User: The target is a DUF2321 domain-containing protein from Gammaproteobacteria.

Target sequence: MGHYDIQQVCLNGHQVTANYSSSPEFTRDFCATCGEKTITRCPSCNHHIPGEYQVSGAFYVGTTDTPEYCEHCGAAFP

Starting antibody Fv: VH: EVQLLESGPGLVKPSQTLSLTCTVSGGSISSSTVAWSWIRQHPGKGLEWIGYIFYTGRTRYNPSLKSRVAMSVDTSKNQFSLTLSSVTAADTAVYYCARPPPKDDPRGIWGQGTLVTVSS VL: DIQMTQSPSSLSASVGDRVTIACRASQSILDDLNWYQQKPGKAPKLLIYAASNLQSGVPSRFSGSGSGTDFTLTISSVRPEDFATYFCQQDLYTPYTFGQGTKVDIK

Folding the sequences together gives this model.
């Protein structure tokens, strides 16, 4: 059984972290790449942006892409 | 504890350049997570965000002022500065420097403010 | 630009009253809303950041709520030192913008 962490992205679409909850030392208020403000939720529907999938008791290695669209409401991210 | 103090001339003539400096004490300006900000408050009116600068020199300005505003940072003096060119009486305001509140750190703080009057 | 509209523009309250101030953004700003208190001749003082988080050293009678476009600052039992002007401010989209202020006076 697993769960999704939260993804933090900037308003220009750069990924800051896919592990917002589990690795808070990597979070940033402003993007290191472009300086834009960062978000963890869709501005249109307020749902959290899904981050890395976590599986309890198992090692999981993968990448989480920065989304172009909100998976919940379909609105485009910047 | 971090403190901010504005300094600069209190009176500026129309068409000249307003220059202000904010001195940061009790902490380092070289924090990668801080958008060092300037805000002004017009007499009898509300607050207007002017812009911010990171210690690396990266800036963001209010579009209403972008053609006249410049900011700089001097990490060796622990200071950041504002210039506003071609001033008019409409630029008369109290000018504040500020460290905005980061989402994960309740350390938002403003300087005491300095009044700049634009008058002949 | 995001317009921030506060209501009411002014109110009168007696010591001990519950005070609420509303702030509306012209579009969603998620939780990126700050509340400031300002007394005459002083710099604004941060009370609430990220809509609901209490700034260090601010009394627990202050609270913030809301998300998206509609936000509220509440003072559960107003004290004499709370008579001031209160501003909301969004800090998601540049230019960052402030509400026009709400003056809280003693009745």
């Amino acid at each position: 059984m697993g769960h999704y962490d939260i993804q933090q992205v900037c308003l220009n679409g750069h990924q800051v972290t896919a592990n917002y909850s589990s690795s808070p030392e990597f979070t940033r208020d402003f993007c290191a790449t472009c300086g834009e403000k960062t978000i963890t939720r869709c501005p249109s529907c307020n749902h959290h942006i899904p981050g890395e999938y976590q599986v309890s008791g198992a090692f999981y290695v993968g990448t989480t892409d920065t989304p172009e669209y909100c998976e919940h409401c379909g609105a485009a991210f910047p | 504890e971090v403190q901010l103090l504005e300094s600069g001339p209190g009176l500026v003539k129309p068409s000249q350049t307003l220059s202000l400096t904010c001195t940061v004490s009790g902490g380092s300006i070289s924090s990668s997570t801080v958008a060092w900000s300037w805000i002004r408050q017009h007499p009898g009116k509300g607050l207007e965000w002017i812009g911010y600068i990171f210690y690396t020199g990266r800036t963001r300005y209010n579009p209403s002022l972008k053609s006249r505003v410049a900011m700089s940072v001097d990490t060796s003096k622990n200071q950041f500065s504002l210039t506003l060119s071609s001033v008019t009486a409409a630029d008369t305001a109290v000018y504040y420097c500020a460290r905005p509140p980061p989402k994960d750190d309740p350390r938002g703080i403003w300087g005491q403010g300095t009044l700049v009057t634009v008058s002949s | 630009d995001i317009q921030m509209t506060q209501s009411p523009s002014s109110l009168s309250a007696s010591v001990g009253d519950r005070v609420t101030i509303a702030c509306r953004a012209s579009q969603s700003i998620l939780d990126d809303l700050n509340w400031y208190q300002q007394k005459p001749g002083k710099a604004p003082k941060l009370l609430i950041y990220a809509a609901s988080n209490l700034q260090s050293g601010v009394p627990s009678r202050f609270s913030g709520s809301g998300s998206g476009t509609d936000f509220t600052l509440t003072i559960s039992s107003v004290r004499p030192e709370d008579f001031a002007t209160y501003f909301c401010q969004q800090d998601l989209y540049t230019p960052y913008t402030f509400g026009q202020g709400t003056k809280v006076d003693i009745k």

Model: All structures and binding effects discussed here are computed predictions, not experimental measurements.

User: Numbering sequentially along the heavy chain (HC) and light chain (LC), the first step changes HC proline 102 to phenylalanine, HC lysine 103 to threonine and LC tyrosine 93 to arginine. The proline grazes target Asp29, the lysine hydrogen-bonds with target Asp29 and Thr38, and the tyrosine rests on target Leu11. What happens?

Model: A large predicted loss follows. The variant cannot be placed reliably on the target, so its contacts are unknown, and no single replacement can be blamed. The starting design remains the parent, the best design so far.

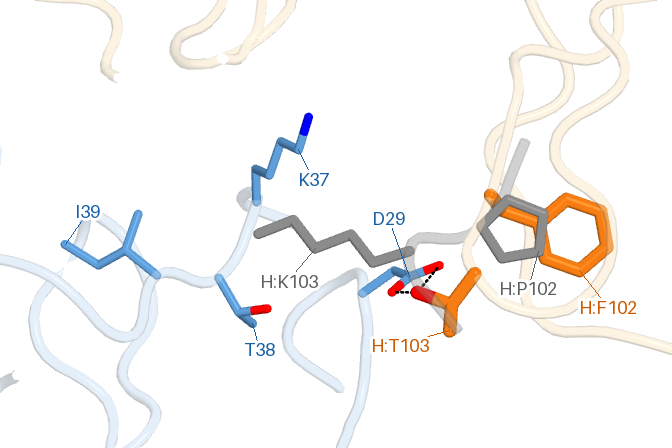
HC proline 102 to phenylalanine and lysine 103 to threonine, with old side chains gray, new ones orange, and target Asp29, Lys37, Thr38 and Ile39 blue. Here and below, any dashes link polar atoms that lie close in one sampled model; the text goes by what most predictions agree on, which may be fewer bonds.

User: What about LC leucine 92 to methionine? This CDR-L3 leucine lies against target Leu11 and Lys37.

Model: Alone, it brings a large predicted loss and is dropped. No dependable binding arrangement emerges, but leucine's compact, branched shape may fit here better than a longer, flexible chain.

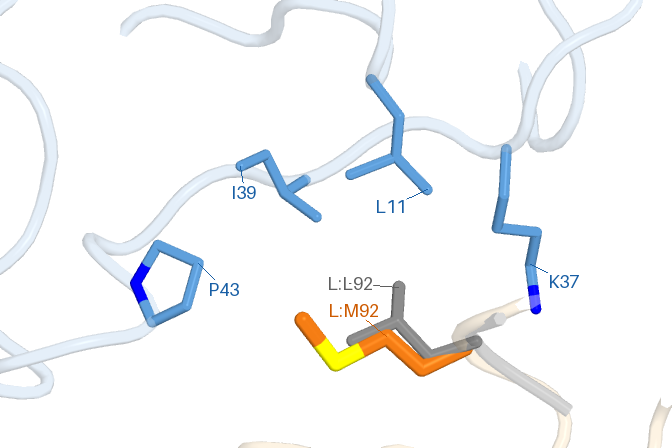
LC leucine 92 to methionine, overlaid on the parent's pose, with target Leu11, Lys37, Ile39 and Pro43.

User: Next is HC serine 32 to aspartate, in CDR-H1, where serine only brushes target Arg28.

Model: This is a predicted gain, and the variant becomes the parent. The aspartate forms a salt bridge and a backbone hydrogen bond with target Arg28. The charge pairing probably outweighs a hydrogen bond lost between HC Arg58 and target Cys34.

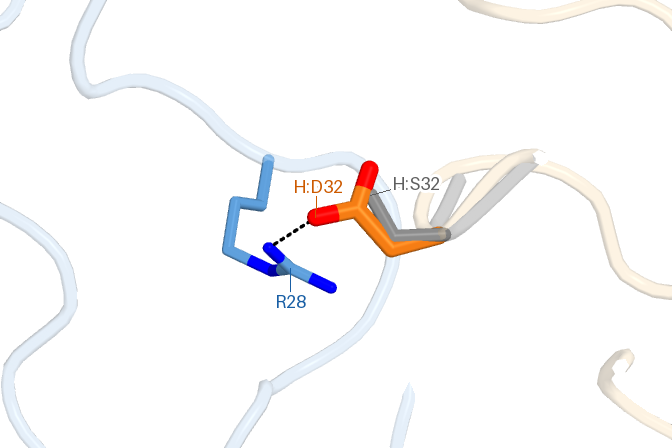
HC serine 32 to aspartate, beside target Arg28.

User: Now take HC alanine 35 to isoleucine, HC tyrosine 52 to threonine and LC aspartate 91 to proline. Both HC residues touch target Phe30, and the tyrosine also bonds to the backbone of target Gly35. The aspartate holds target Lys37 through a salt bridge and a backbone hydrogen bond.

Model: The predicted loss is large, so the parent stays. There is no trustworthy model of the complex. Proline cannot form the salt bridge, and the HC replacements may distort the seat for target Phe30, but their effects cannot be separated.

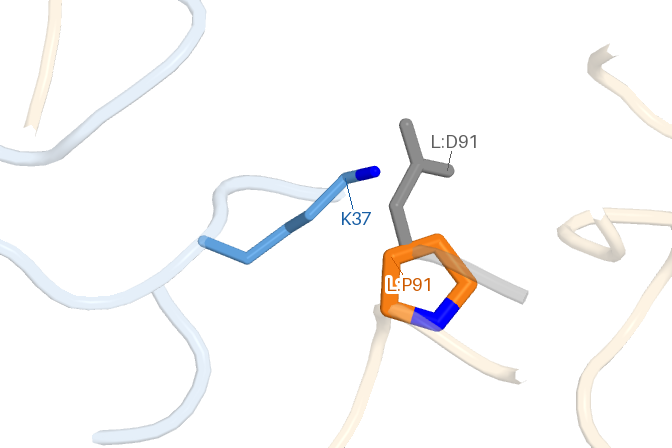
LC aspartate 91 to proline, beside target Lys37.

User: How does HC threonine 33 to aspartate fare? The threonine scarcely reaches target Phe30.

Model: It gives a predicted gain and is carried forward. HC Asp33 nestles against target Arg28 and Asp29, forms a salt bridge with that arginine, and hydrogen-bonds to the target backbone at Asp29 and Phe30. These bonds seem to outweigh the nearby negative charge of target Asp29 and the backbone bond that HC Asp32 gives up.

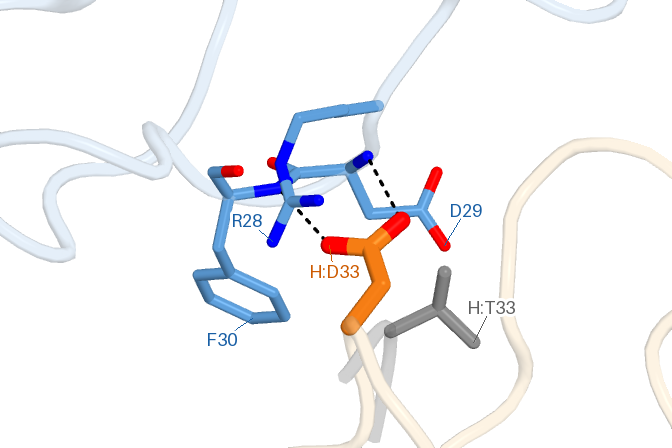
HC threonine 33 to aspartate, with target Arg28, Asp29 and Phe30.

User: And HC proline 102 to glutamate, in CDR-H3, where proline skims target Asp29?

Model: Predicted binding is essentially unchanged, and the parent stands. Glutamate presses against target Asp29 while HC Lys103 stops doing so. Repulsion between the two acids may cancel any benefit.

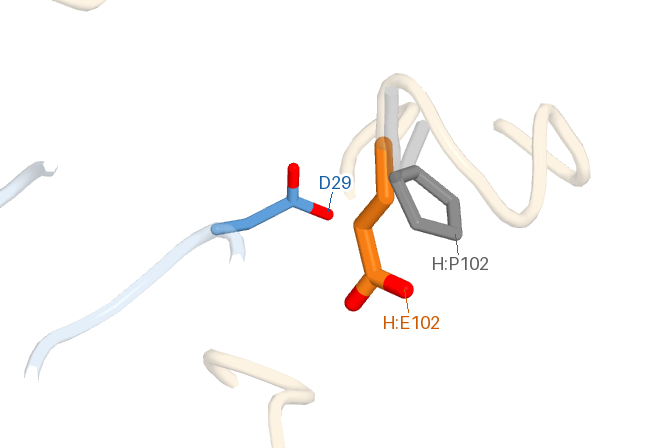
HC proline 102 to glutamate, near target Asp29.

User: Consider HC aspartate 33 to leucine. The aspartate pairs with target Arg28 and bonds to the backbone just beyond it.

Model: The result is a predicted loss, so aspartate stays. Leucine finds nonpolar contact with target Phe30 and Ala32, but the polar bonds vanish, as does the salt bridge from HC Asp32. HC Asp33 may therefore help position its neighbor too.

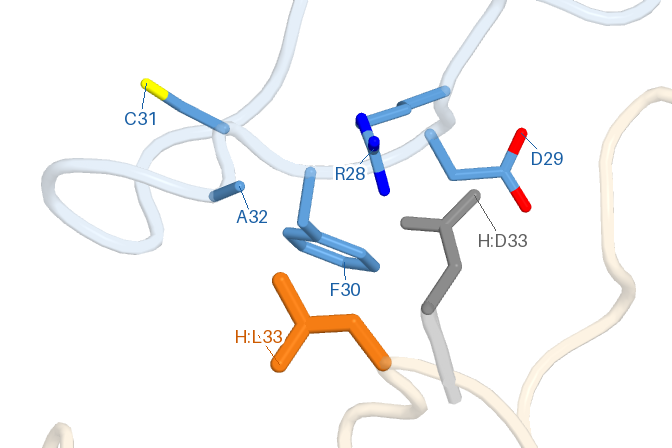
HC aspartate 33 to leucine, with target Arg28 through Ala32.

User: What does HC proline 102 to isoleucine do, given proline's marginal contact with target Asp29?

Model: The prediction stays about level, and proline is retained. Isoleucine makes equally little contact. HC Lys103 trades its packing against target Asp29 for hydrogen bonds to target Pro24 and Thr27, apparently an even exchange.

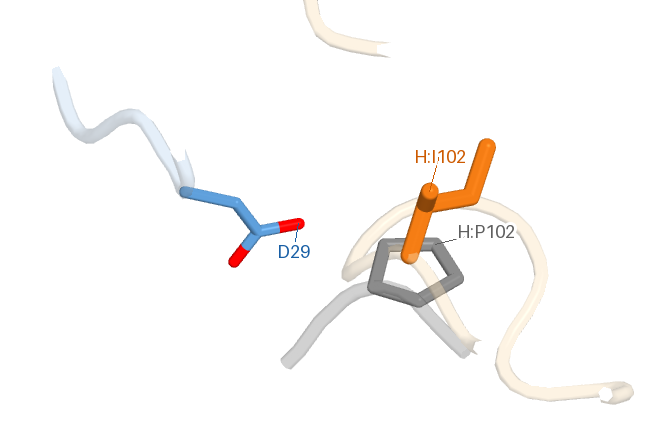
HC proline 102 to isoleucine, near target Asp29.

User: This step combines HC arginine 58 to isoleucine, HC arginine 60 to valine and LC threonine 94 to serine. In CDR-H2, HC Arg58 bonds to the target backbone at Thr33 and Cys34, and HC Arg60 pairs with target Glu36. The threonine has no consistent contact.

Model: Together they yield a predicted gain, and all three enter the parent. HC Ile58 sits against target Cys34 and HC Val60 against target Gly35. LC Ser94 hydrogen-bonds to target Glu36, and HC Lys103 to target Thr27. Shorter nonpolar side chains may fit this loop more closely while serine tends to the glutamate, though no replacement is tested alone.

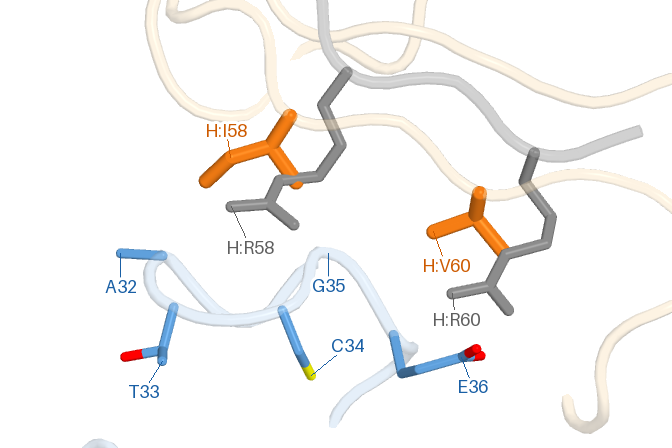
HC arginine 58 to isoleucine and arginine 60 to valine, with target Ala32 through Glu36.

User: How about LC leucine 92 to phenylalanine? In this parent, the leucine contacts target Leu11.

Model: That produces a predicted loss, and leucine is kept. The ring reaches target Leu11, Ile39 and Pro43, and LC Tyr93 and HC Tyr52 also add contacts, so the contacts do not explain the result. Taken with methionine, it suggests a preference for leucine's shape.

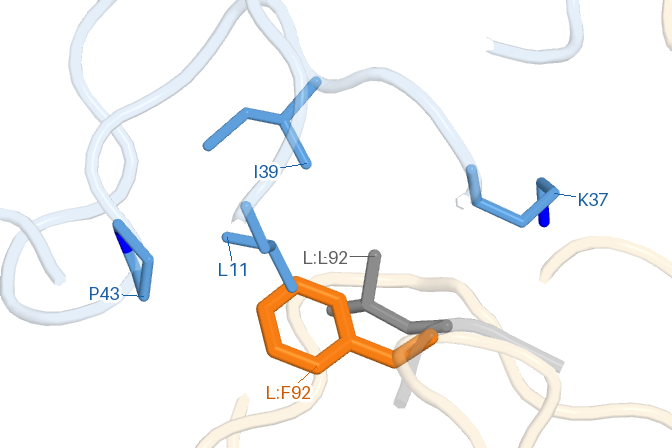
LC leucine 92 to phenylalanine, with target Leu11, Lys37, Ile39 and Pro43.

User: Next come HC aspartate 33 to threonine, HC valine 60 to alanine and HC aspartate 104 to glycine. The first engages target Arg28 through Phe30, the second touches target Gly35, and the third has no stable target partner.

Model: The set is discarded after a predicted loss. Threonine only grazes target Phe30, and neither alanine nor glycine keeps a contact. Hydrogen bonds from HC Lys103 to target Thr27 and LC Ser94 to target Glu36 also disappear. Undoing HC Asp33 probably contributes, given its earlier effect alone.

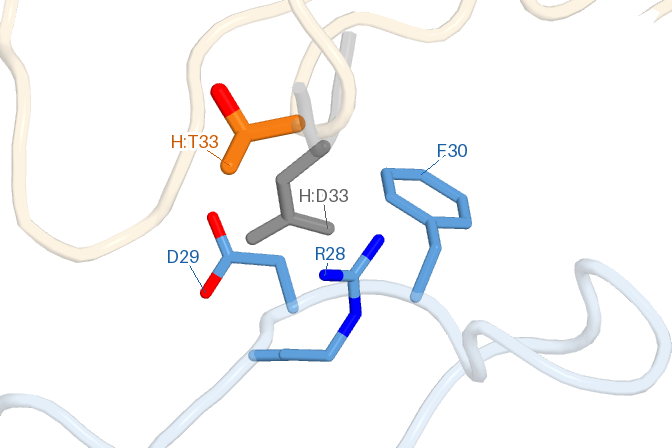
HC aspartate 33 to threonine, with target Arg28, Asp29 and Phe30.

User: What follows from LC tyrosine 96 to phenylalanine? The tyrosine lightly touches target Phe30 and Lys37.

Model: No appreciable change is predicted, so the parent holds. Phenylalanine leans on target Lys37, and the missing hydroxyl seems to matter little.

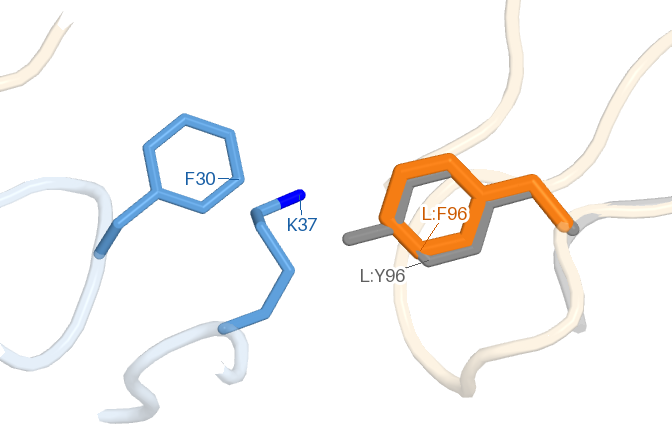
LC tyrosine 96 to phenylalanine, with target Phe30 and Lys37.

User: Suppose HC aspartate 33 to leucine is made in the current parent, where aspartate still engages target Arg28 through Phe30.

Model: Again there is a predicted loss, and aspartate remains. Leucine touches target Ala32, while HC Asp32 loses its salt bridge and HC Lys103 its bonds to target Thr27. Nonpolar contact appears a poor substitute for this carboxylate in either parent.

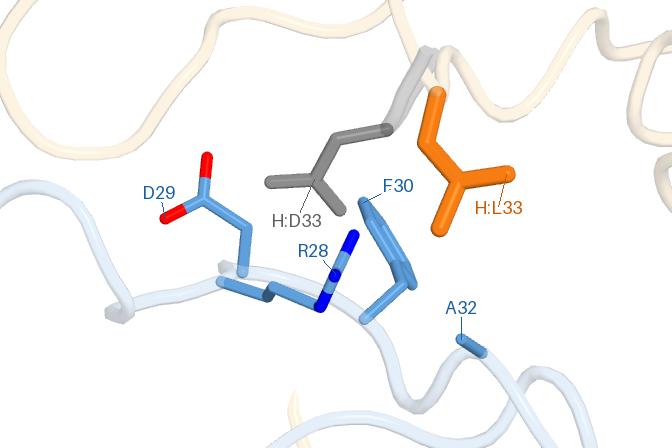
HC aspartate 33 to leucine, with target Arg28, Asp29, Phe30 and Ala32.

User: Take HC isoleucine 58 to arginine, HC lysine 103 to arginine and LC serine 94 to threonine. The old residues contact target Cys34, Thr27 and Glu36, respectively.

Model: The predicted effect is roughly neutral, and none is adopted. HC Arg58 bonds to the backbone of target Thr33, and LC Thr94 keeps the bond to target Glu36. HC Arg103 bonds with target Asp29 and Thr38 but lies against the like-charged target Lys37. Two of the three earlier joint replacements are reversed here, hinting that HC Val60 matters, although HC Arg103 could be compensating.

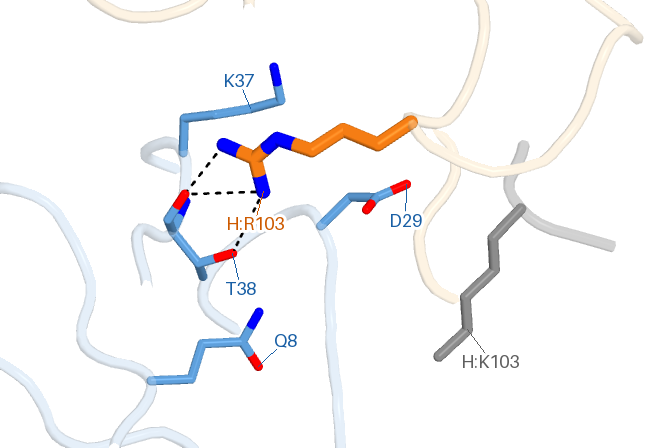
HC lysine 103 to arginine, with the parent overlaid on the new pose, near target Gln8, Asp29, Lys37 and Thr38.

User: And HC proline 102 to leucine? Proline still hardly meets target Asp29.

Model: Neither a gain nor a loss is predicted, leaving the parent in place. Leucine contacts target Asp29 and LC Leu92 regains target Lys37, while HC Lys103 loses a bond to the backbone of target Thr27. Like glutamate and isoleucine, leucine seems to offer little here.

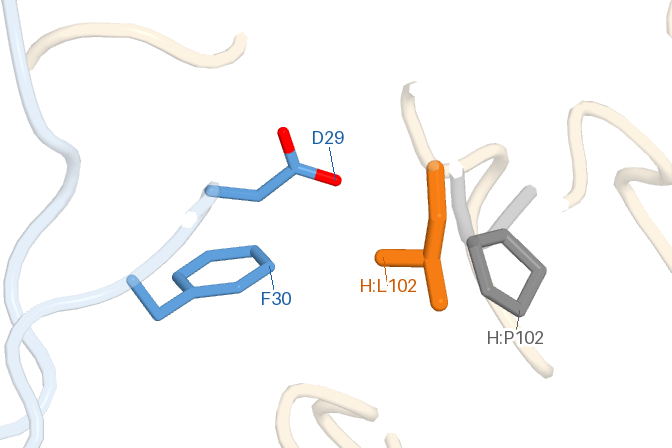
HC proline 102 to leucine, with target Asp29 and Phe30.

User: Which design is best overall?

Model: It carries HC Asp32, Asp33, Ile58 and Val60 with LC Ser94. It shows a large predicted gain over the start, with moderate confidence in the modelled interface.

Its sequence: VH: EVQLLESGPGLVKPSQTLSLTCTVSGGSISSDDVAWSWIRQHPGKGLEWIGYIFYTGITVYNPSLKSRVAMSVDTSKNQFSLTLSSVTAADTAVYYCARPPPKDDPRGIWGQGTLVTVSS VL: DIQMTQSPSSLSASVGDRVTIACRASQSILDDLNWYQQKPGKAPKLLIYAASNLQSGVPSRFSGSGSGTDFTLTISSVRPEDFATYFCQQDLYSPYTFGQGTKVDIK

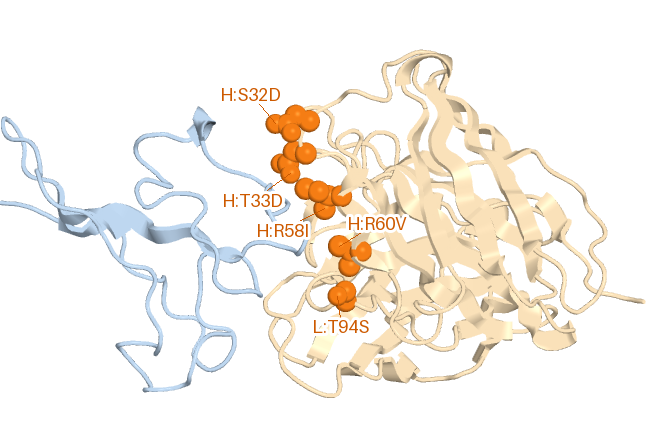
The whole final complex, with the target pale blue, the binder pale orange and side chains differing from the start as orange spheres.

User: What does this target want from a binder?

Model: At this site, made mostly of loops, the predictions most clearly favor aspartates at HC 32 and 33, facing target Arg28 and the adjoining backbone. They also favor leucine at LC 92 against target Leu11 and, as a group, compact nonpolar residues at HC 58 and 60 with a small hydroxyl side chain at LC 94.

The best design keeps HC Ala35, Tyr52 and Phe54 around target Phe30, LC Asp32 and Asp91 at target Lys37, and LC Asp31 at target Arg41, though none is tested individually. Single replacements at HC 102 and LC 96 make little difference. The predictions argue against leucine at HC 33, methionine or phenylalanine at LC 92, and disturbing the contacts with target Phe30 and Lys37 together.